Engineer: What surface of the target does this antibody Fv cover? The target is a nuclease from Saccharibacter floricola, possibly just one domain of it.

Target sequence: MQNKPHPLTIIARKYNITMTPHELETILTEIGLSNSALARHVNRSEGNVRQWRKGVSKIPDDVAEWLREYHYFFQKNPPPQRKG

Starting design: VH: EVKLVESGGGLVAPGGSLKLSCAASGFKVGLYLMSWVRQTPEKRLEWVAYIQMLSDNAYYPDTVKGRFTISRDNAKNTLYLQMSSLKSEDTAIYYCIRTRRHSSYWGQGTTLTVSS VL: DVLMTQTPLSLPVSLGDQASISCRSSQTLLDSDGDNVLEWYLQKPGQSPKLLIYRASNRTSGVPDRFSGSGSGTDFTLKISRVEAEDLGVYYCFQNLPQQSTFGGGTKLEIK

The two are predicted to dock like this:
């Protein structure tokens, strides 16, 4: 199955709006990034990531921008996939 | 402040090898799509390599595939271009680039001359 | 490979003129999201290229609104409504389809 972004993710990327916990979950699931890996890459704690996913705290704009860029380039140049 | 400083260019005989470096500051090189683009003496711009964010997946045009290798060292925050089997047509200014959806940042370039 | 053909190769103008540069690709540049993966760069003398326009029509931060990009699919145009001295240099179009990227041959914008 092709890994296409959801329509809401496309709209959020085009209009640069605040990332929701739903968009975050969708991106993390599609690219396969764990809480600990995300935390390490953006220099935050895993606790921060859990709060973002629960909607307890706002996802920082710099993290959201970086995740949208990664998701965009991931879709342009996906890892090789086995057929089937 | 974002900075990209290329180095390692010089004069090389045909068939030779050379490794270019690009020292990055102001951002982590592993978190962005990084690329090399060259500008020939005729002012043509040619993409020669890029390496994906968070992985070692690298891509090349047919003109350099098998001869050039892009890589990075996240600990040193440095991007590399290993070039081998150099030809006169590889003579160019080589630019290191950080690519984003809405922007790109180019270094000042380092010059490779391949000549007898 | 995707061929990118720019015209003209040289575009002499007077300051204050409108300038128009064409870029044509051998394949459609529409991606699966409906966006044209076409960019315009300006290289001023002695400098590295700088991005002006992304996705065919969107200006990068800091780029004056006298620059506009248009077109879709295979035919693209960059227009400069009132050329200023700082706009002189070589303009390149660039396509960034998956796993490949190519530049056009360049258009030198210069004073008559």
């Amino acid at each position: 199955m092709q890994n296409k972004p959801h329509p809401l993710t496309i709209i959020a990327r085009k209009y640069n709006i605040t990332m929701t916990p739903h968009e975050l979950e969708t991106i993390l699931t599609e690219i396969g990034l764990s809480n600990s890996a995300l935390a390490r890459h953006v220099n935050r704690s895993e606790g921060n990531v859990r709060q973002w996913r629960k909607g307890v705290s706002k996802i920082p704009d710099d993290v959201a921008e970086w995740l949208r860029e990664y998701h965009y380039f991931f879709q342009k140049n996906p890892p090789p996939q086995r057929k089937g | 402040e974002v900075k990209l400083v290329e180095s390692g260019g010089g004069l090389v005989a045909p068939g030779g090898s050379l490794k270019l470096s690009c020292a990055a500051s102001g951002f982590k090189v592993g978190l962005y799509l990084m690329s090399w683009v060259r500008q020939t003496p005729e002012k043509r711009l040619e993409w020669v390599a890029y390496i994906q964010m968070l992985s070692d997946n690298a891509y090349y045009p047919d003109t350099v595939k098998g001869r050039f290798t892009i890589s990075r060292d996240n600990a040193k925050n440095t991007l590399y271009l290993q070039m081998s089997s150099l030809k006169s047509e590889d003579t160019a200014i080589y630019y290191c680039i950080r690519t984003r959806r809405h922007s790109s940042y180019w270094g000042q370039g380092t010059t490779l001359t391949v000549s007898s | 490979d995707v061929l990118m053909t720019q015209t003209p190769l040289s575009l002499p103008v007077s300051l204050g003129d409108q300038a128009s540069i064409s870029c044509r690709s051998s394949q459609t540049l529409l991606d699966s999201d409906g966006d044209n993966v076409l960019e315009w760069y300006l290289q001023k003398p002695g400098q590295s290229p700088k991005l002006l326009i992304y996705r065919a029509s969107n200006r990068t931060s800091g780029v004056p609104d006298r620059f506009s990009g248009s077109g879709s699919g295979t035919d693209f145009t960059l227009k400069i409504s009132r050329v200023e001295a700082e706009d002189l240099g070589v303009y390149y179009c660039f396509q960034n389809l998956p796993q490949q990227s190519t530049f056009g041959g360049g258009t030198k914008l210069e004073i008559k």

Analyst: It covers a mostly helical patch, where the aromatic Trp66, Tyr70, Tyr72 and Phe73 lie among the charged Glu65, Arg68, Glu69 and Lys76, with Asn77 in the following loop. All structures and outcomes here are computed predictions, untested by experiment. Binder residues carry VH or VL, the rest are the target's, and numbering is sequential along each chain.

Engineer: The first step is VH Gln52Met, in CDR-H2. How does it fare?

Analyst: It ranks higher than the start and becomes the incumbent, the design to beat. Glutamine hydrogen-bonds to the backbone of Phe73 and Asn77 and rests on Phe73. Methionine gives up those bonds but packs against both residues, suggesting that nonpolar contact suits this spot.

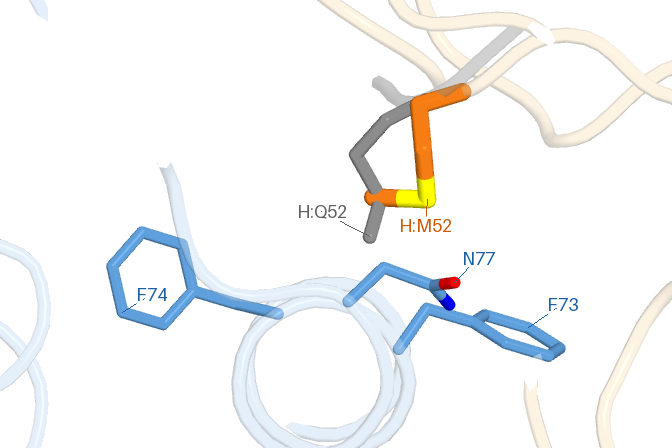
VH Gln52Met near Phe73, Phe74 and Asn77, with the old side chain gray, the new one orange and target residues blue. Only one of the repeated predictions is pictured each time, with dashes for its possible hydrogen bonds; the text goes by what most predictions agree on, which may be fewer bonds.

Engineer: What about VH Arg101Glu, in CDR-H3?

Analyst: That is a large predicted loss. Arginine forms a salt bridge with Glu65, lies against Arg68 and Tyr72, and bonds through its backbone to Glu69. With glutamate, the binder cannot be placed reliably, so repulsion from Glu65 and Glu69 is only a plausible explanation.

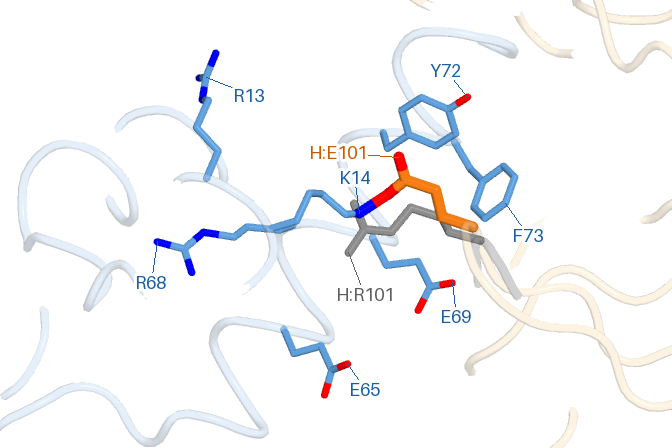
VH Arg101Glu with target residues including Glu65, Arg68, Glu69 and Tyr72.

Engineer: And VL Asp33Ser, in CDR-L1?

Analyst: It ranks about level, so the incumbent stays. Aspartate only grazes Pro5, Arg13 and Tyr72, and serine finds no lasting partner. A salt bridge from VL Asp35 to Arg13 also disappears, apparently at little cost.

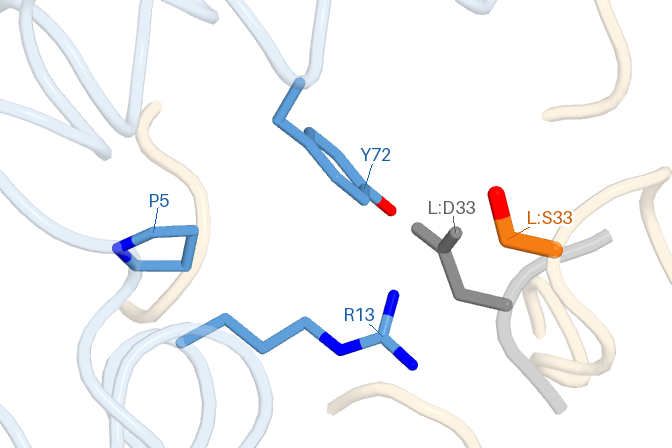
VL Asp33Ser beside target Pro5, Arg13 and Tyr72.

Engineer: What does VH Arg100Gly do in CDR-H3?

Analyst: The predicted effect is positive, and glycine is carried forward. It barely reaches Glu69 and Phe73, whereas arginine pairs with Glu65 and Glu69. VL Asp35 also loses its bridge to Arg13. However, VH Arg101 gains a salt bridge to Glu69 and a hydrogen bond to the Arg13 backbone, and VH Tyr32 settles on Trp66. Removing the side chain may let its neighbors fit better.

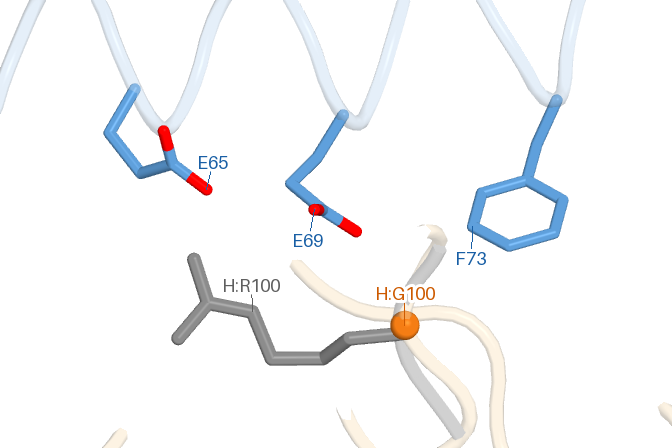
VH Arg100Gly beside target Glu65, Glu69 and Phe73.

Engineer: How does VH Leu54Thr, in CDR-H2, compare?

Analyst: The predicted effect is neutral, and leucine stays. Both side chains nestle against His41, Trp66 and Tyr70. Threonine adds a hydrogen bond to Tyr70, while VL Asp33 loses a salt bridge to Arg13.

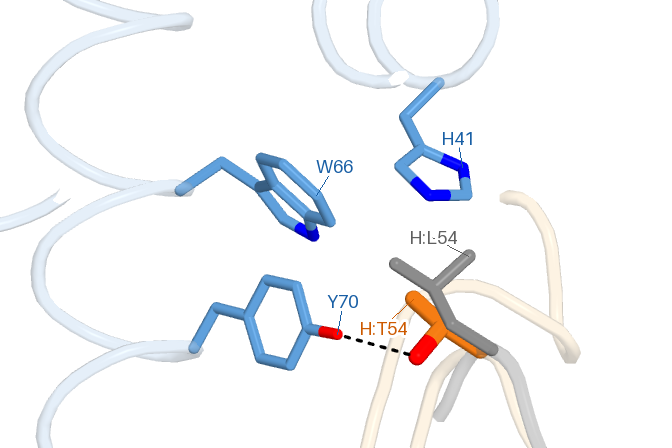
VH Leu54Thr with target His41, Trp66 and Tyr70.

Engineer: And VH Leu54Phe at the same position?

Analyst: It ranks far lower than the incumbent. Phenylalanine meets the same residues as leucine, and VH Arg101 loses its bond to the Arg13 backbone. Those contacts hardly explain such a drop. Since threonine is tolerated, the ring may simply be too bulky.

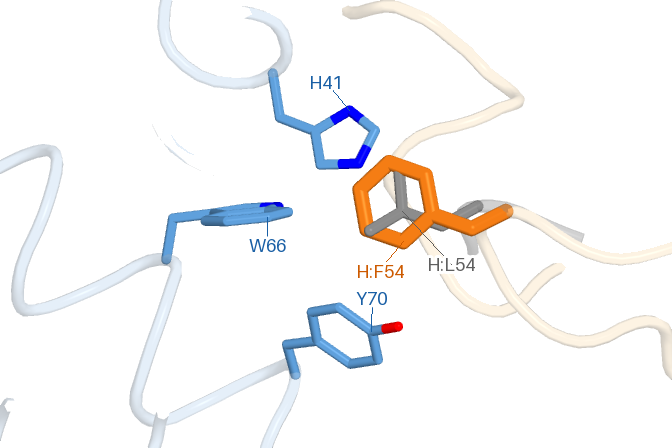
VH Leu54Phe with target His41, Trp66 and Tyr70.

Engineer: Back in CDR-H3, what comes of VH Arg101Asn?

Analyst: The design is less likely to bind, by the model. Asparagine hydrogen-bonds to Glu69 and still touches Tyr72, but lacks arginine's salt bridges to Glu65 and Glu69. VH His102 gains contact with Tyr15, while VL Asp33 and VL Asp35 lose bridges to Arg13 and Lys14, respectively. Both replacements of this arginine suggest that a long, positive side chain matters here.

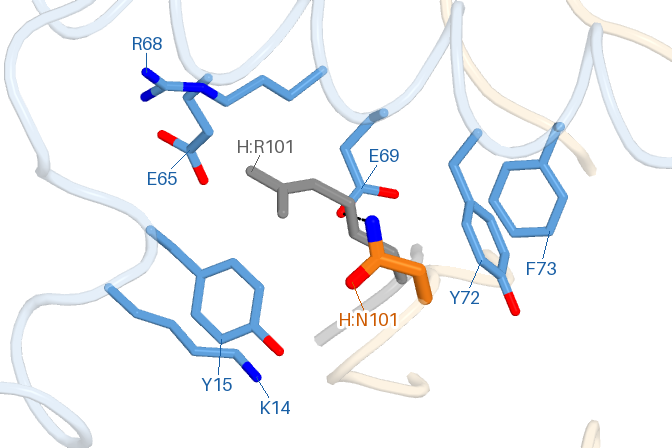
VH Arg101Asn with target residues including Tyr15, Glu65, Glu69 and Tyr72.

Engineer: Next is VH Gly100Met. Where does it rank?

Analyst: Lower, so glycine remains. Methionine lies against Glu65 and Glu69, making more contact than glycine does. But VH Arg101 loses its Glu65 bridge, its Arg68 packing and its Arg13 backbone bond, which probably outweighs that.

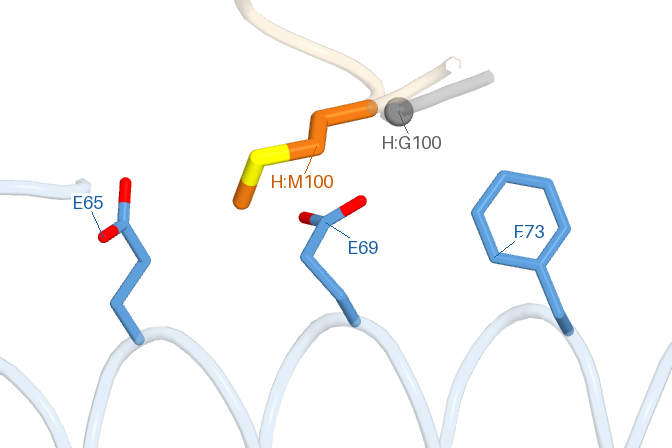
VH Gly100Met beside target Glu65, Glu69 and Phe73.

Engineer: What about the substitution VH Tyr50Ala, in CDR-H2?

Analyst: It is inferior by the score. Tyrosine both touches and hydrogen-bonds to Asn77, whereas alanine keeps no hold on the target. VL Gln99 picks up a bond to Asn77, but the VL bridges to Arg13 and Lys14 go, so the cost may extend beyond the missing ring.

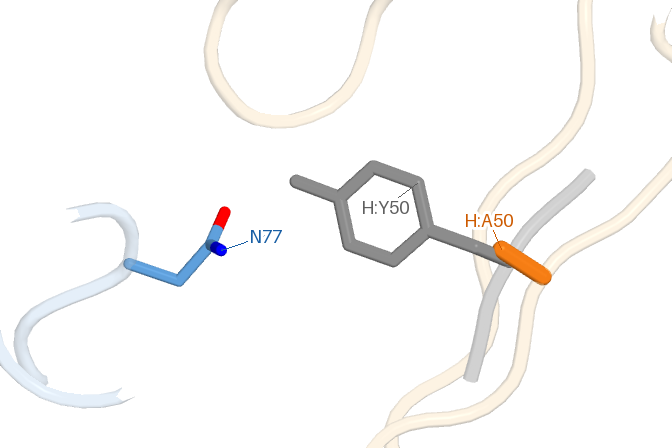
VH Tyr50Ala with target Asn77.

Engineer: How does VH Gly100Ser fare in CDR-H3?

Analyst: It brings a predicted loss. Serine packs against Glu69, which glycine only skims, and hydrogen bonds appear elsewhere to Glu65, Tyr72 and the Arg68 backbone. Yet VH Arg101 again loses its links to Glu65 and Arg13, and VH Tyr50 no longer rests on Asn77. Even a small side chain seems to disturb an arrangement that glycine allows.

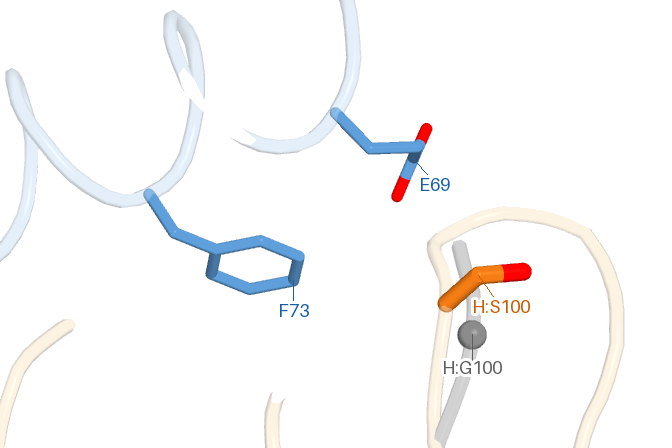
VH Gly100Ser beside target Glu69 and Phe73.

Engineer: What happens with VH Asn57Arg, in CDR-H2?

Analyst: This design is superior by the score and becomes the incumbent. Asparagine has no consistent partner, while arginine hydrogen-bonds to the backbone of Asn77 and Pro78 and lies against Pro79. Its length probably brings the loop's carbonyls within reach. VH Arg101 loses its Arg13 backbone bond, so that bond appears dispensable.

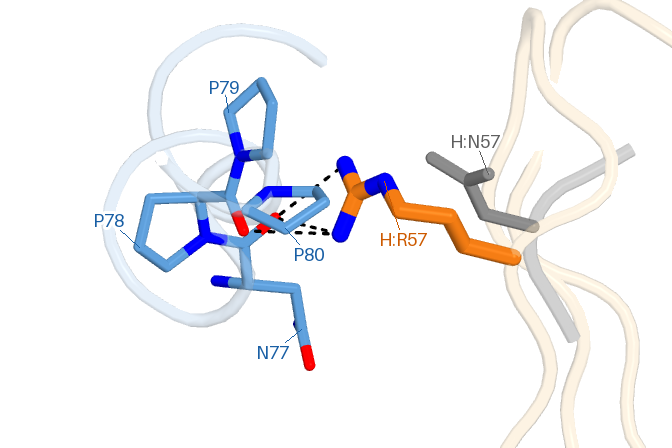
VH Asn57Arg with target Asn77, Pro78, Pro79 and Pro80.

Engineer: And VH Leu33Asn, in CDR-H1?

Analyst: The predicted effect is negative. Either residue contacts Phe73, but with asparagine VH Met52 leaves that ring and VH Tyr50 lets go of Asn77. New contacts from VH Met53 to Trp66 and VL Asp33 to Lys76 do not compensate. A polar amide is probably a poorer neighbor for Phe73.

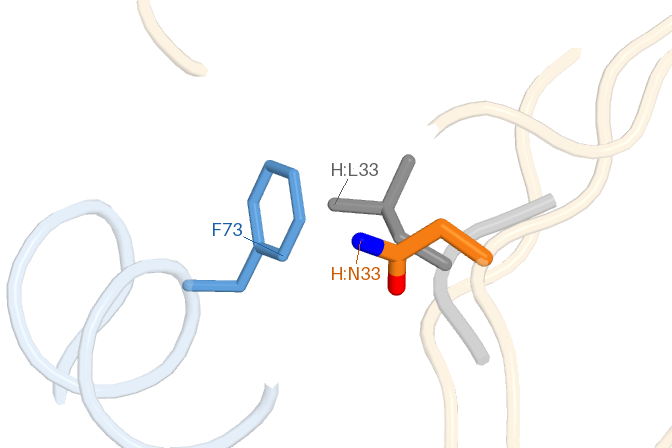
VH Leu33Asn beside target Phe73.

Engineer: How does VL Asp31Arg, in CDR-L1, turn out?

Analyst: It ranks lower. Aspartate forms a salt bridge with Lys76, whereas arginine merely brushes Gln75 and Lys76. The binder shifts, bringing VL Asn96 to Lys76 and the VL Gln99 backbone to Asn77, but losing the charge pair likely costs more.

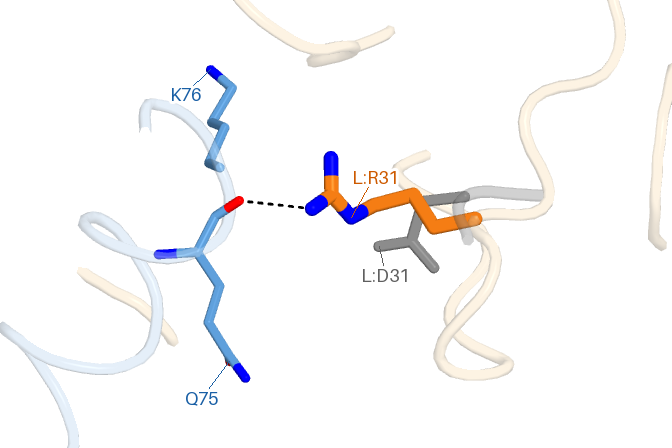
VL Asp31Arg with target Gln75 and Lys76.

Engineer: In the same loop, what does VL Val37Leu do?

Analyst: This step is a predicted gain and is kept. Both side chains only skim Tyr72 and Lys76, so direct contact does not explain it. The binder repositions: VL Asp33 and VL Asp35 pair with Lys76, and VH Tyr59 hydrogen-bonds to Asn77 as VH Tyr50 and VH Met52 release it. The benefit may come from that rearrangement.

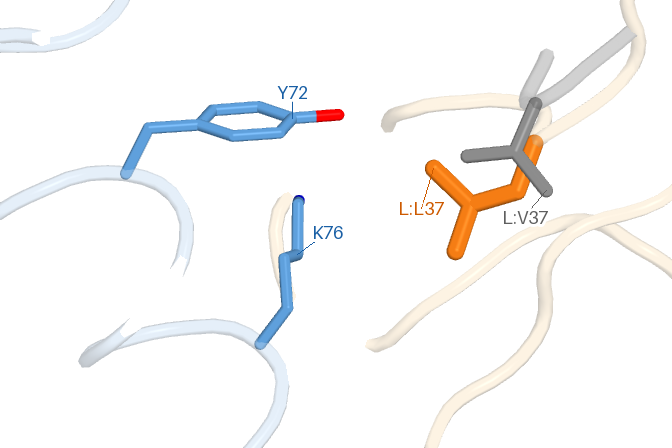
VL Val37Leu beside target Tyr72 and Lys76.

Engineer: And VH His102Asn, in CDR-H3?

Analyst: The ranking is essentially unchanged, so histidine stays. It lightly touches Ala12, Arg13 and Glu69, and asparagine grazes only Glu69. VL Arg55 no longer sits near the similarly charged Arg13, with no evident benefit.

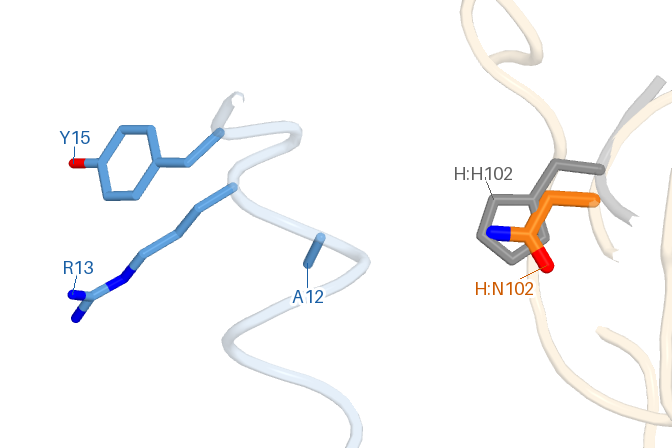
VH His102Asn with target Ala12, Arg13 and Tyr15.

Engineer: Which design is best overall?

Analyst: The one combining VH Gln52Met, VH Arg100Gly, VH Asn57Arg and VL Val37Leu. It ranks far higher than the start, and its interface is confidently predicted.

Final design: VH: EVKLVESGGGLVAPGGSLKLSCAASGFKVGLYLMSWVRQTPEKRLEWVAYIMMLSDRAYYPDTVKGRFTISRDNAKNTLYLQMSSLKSEDTAIYYCIRTGRHSSYWGQGTTLTVSS VL: DVLMTQTPLSLPVSLGDQASISCRSSQTLLDSDGDNLLEWYLQKPGQSPKLLIYRASNRTSGVPDRFSGSGSGTDFTLKISRVEAEDLGVYYCFQNLPQQSTFGGGTKLEIK

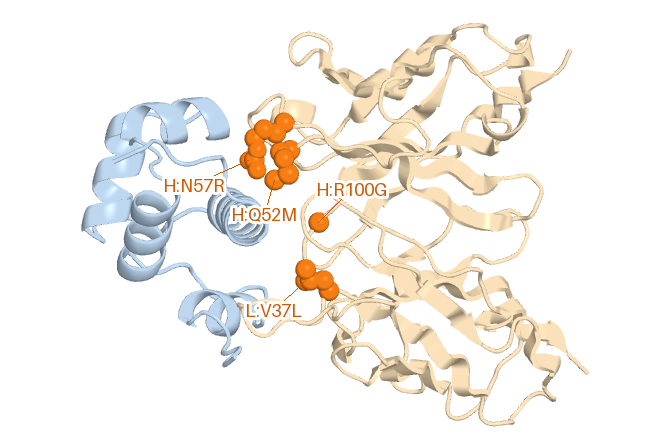
The whole final complex, with the target pale blue, the binder pale orange and side chains that differ from the start as orange spheres.

Engineer: So what does this target want from a binder?

Analyst: The predictions favor nonpolar cover for its aromatic face: VH Leu31, VH Tyr32 and VH Leu54 around Trp66, and VH Leu33, VH Met52 and VH Met53 on Phe73. They also favor matched charges, with VH Arg101 against Glu65 and Glu69, glycine beside it at VH position 100, and VL aspartates 31, 33 and 35 around Lys76, perhaps helped by VL Leu37. Asn77 suits hydrogen-bonding partners such as VH Arg57, VH Tyr59 and VL Gln99.

They disfavor replacing VH Arg101 with an acid or amide, reversing the charge of VL Asp31, and placing a side chain at VH position 100, a bulky ring at VH position 54 or an amide at VH position 33. Trimming VH Tyr50 is also costly, at least while it holds Asn77.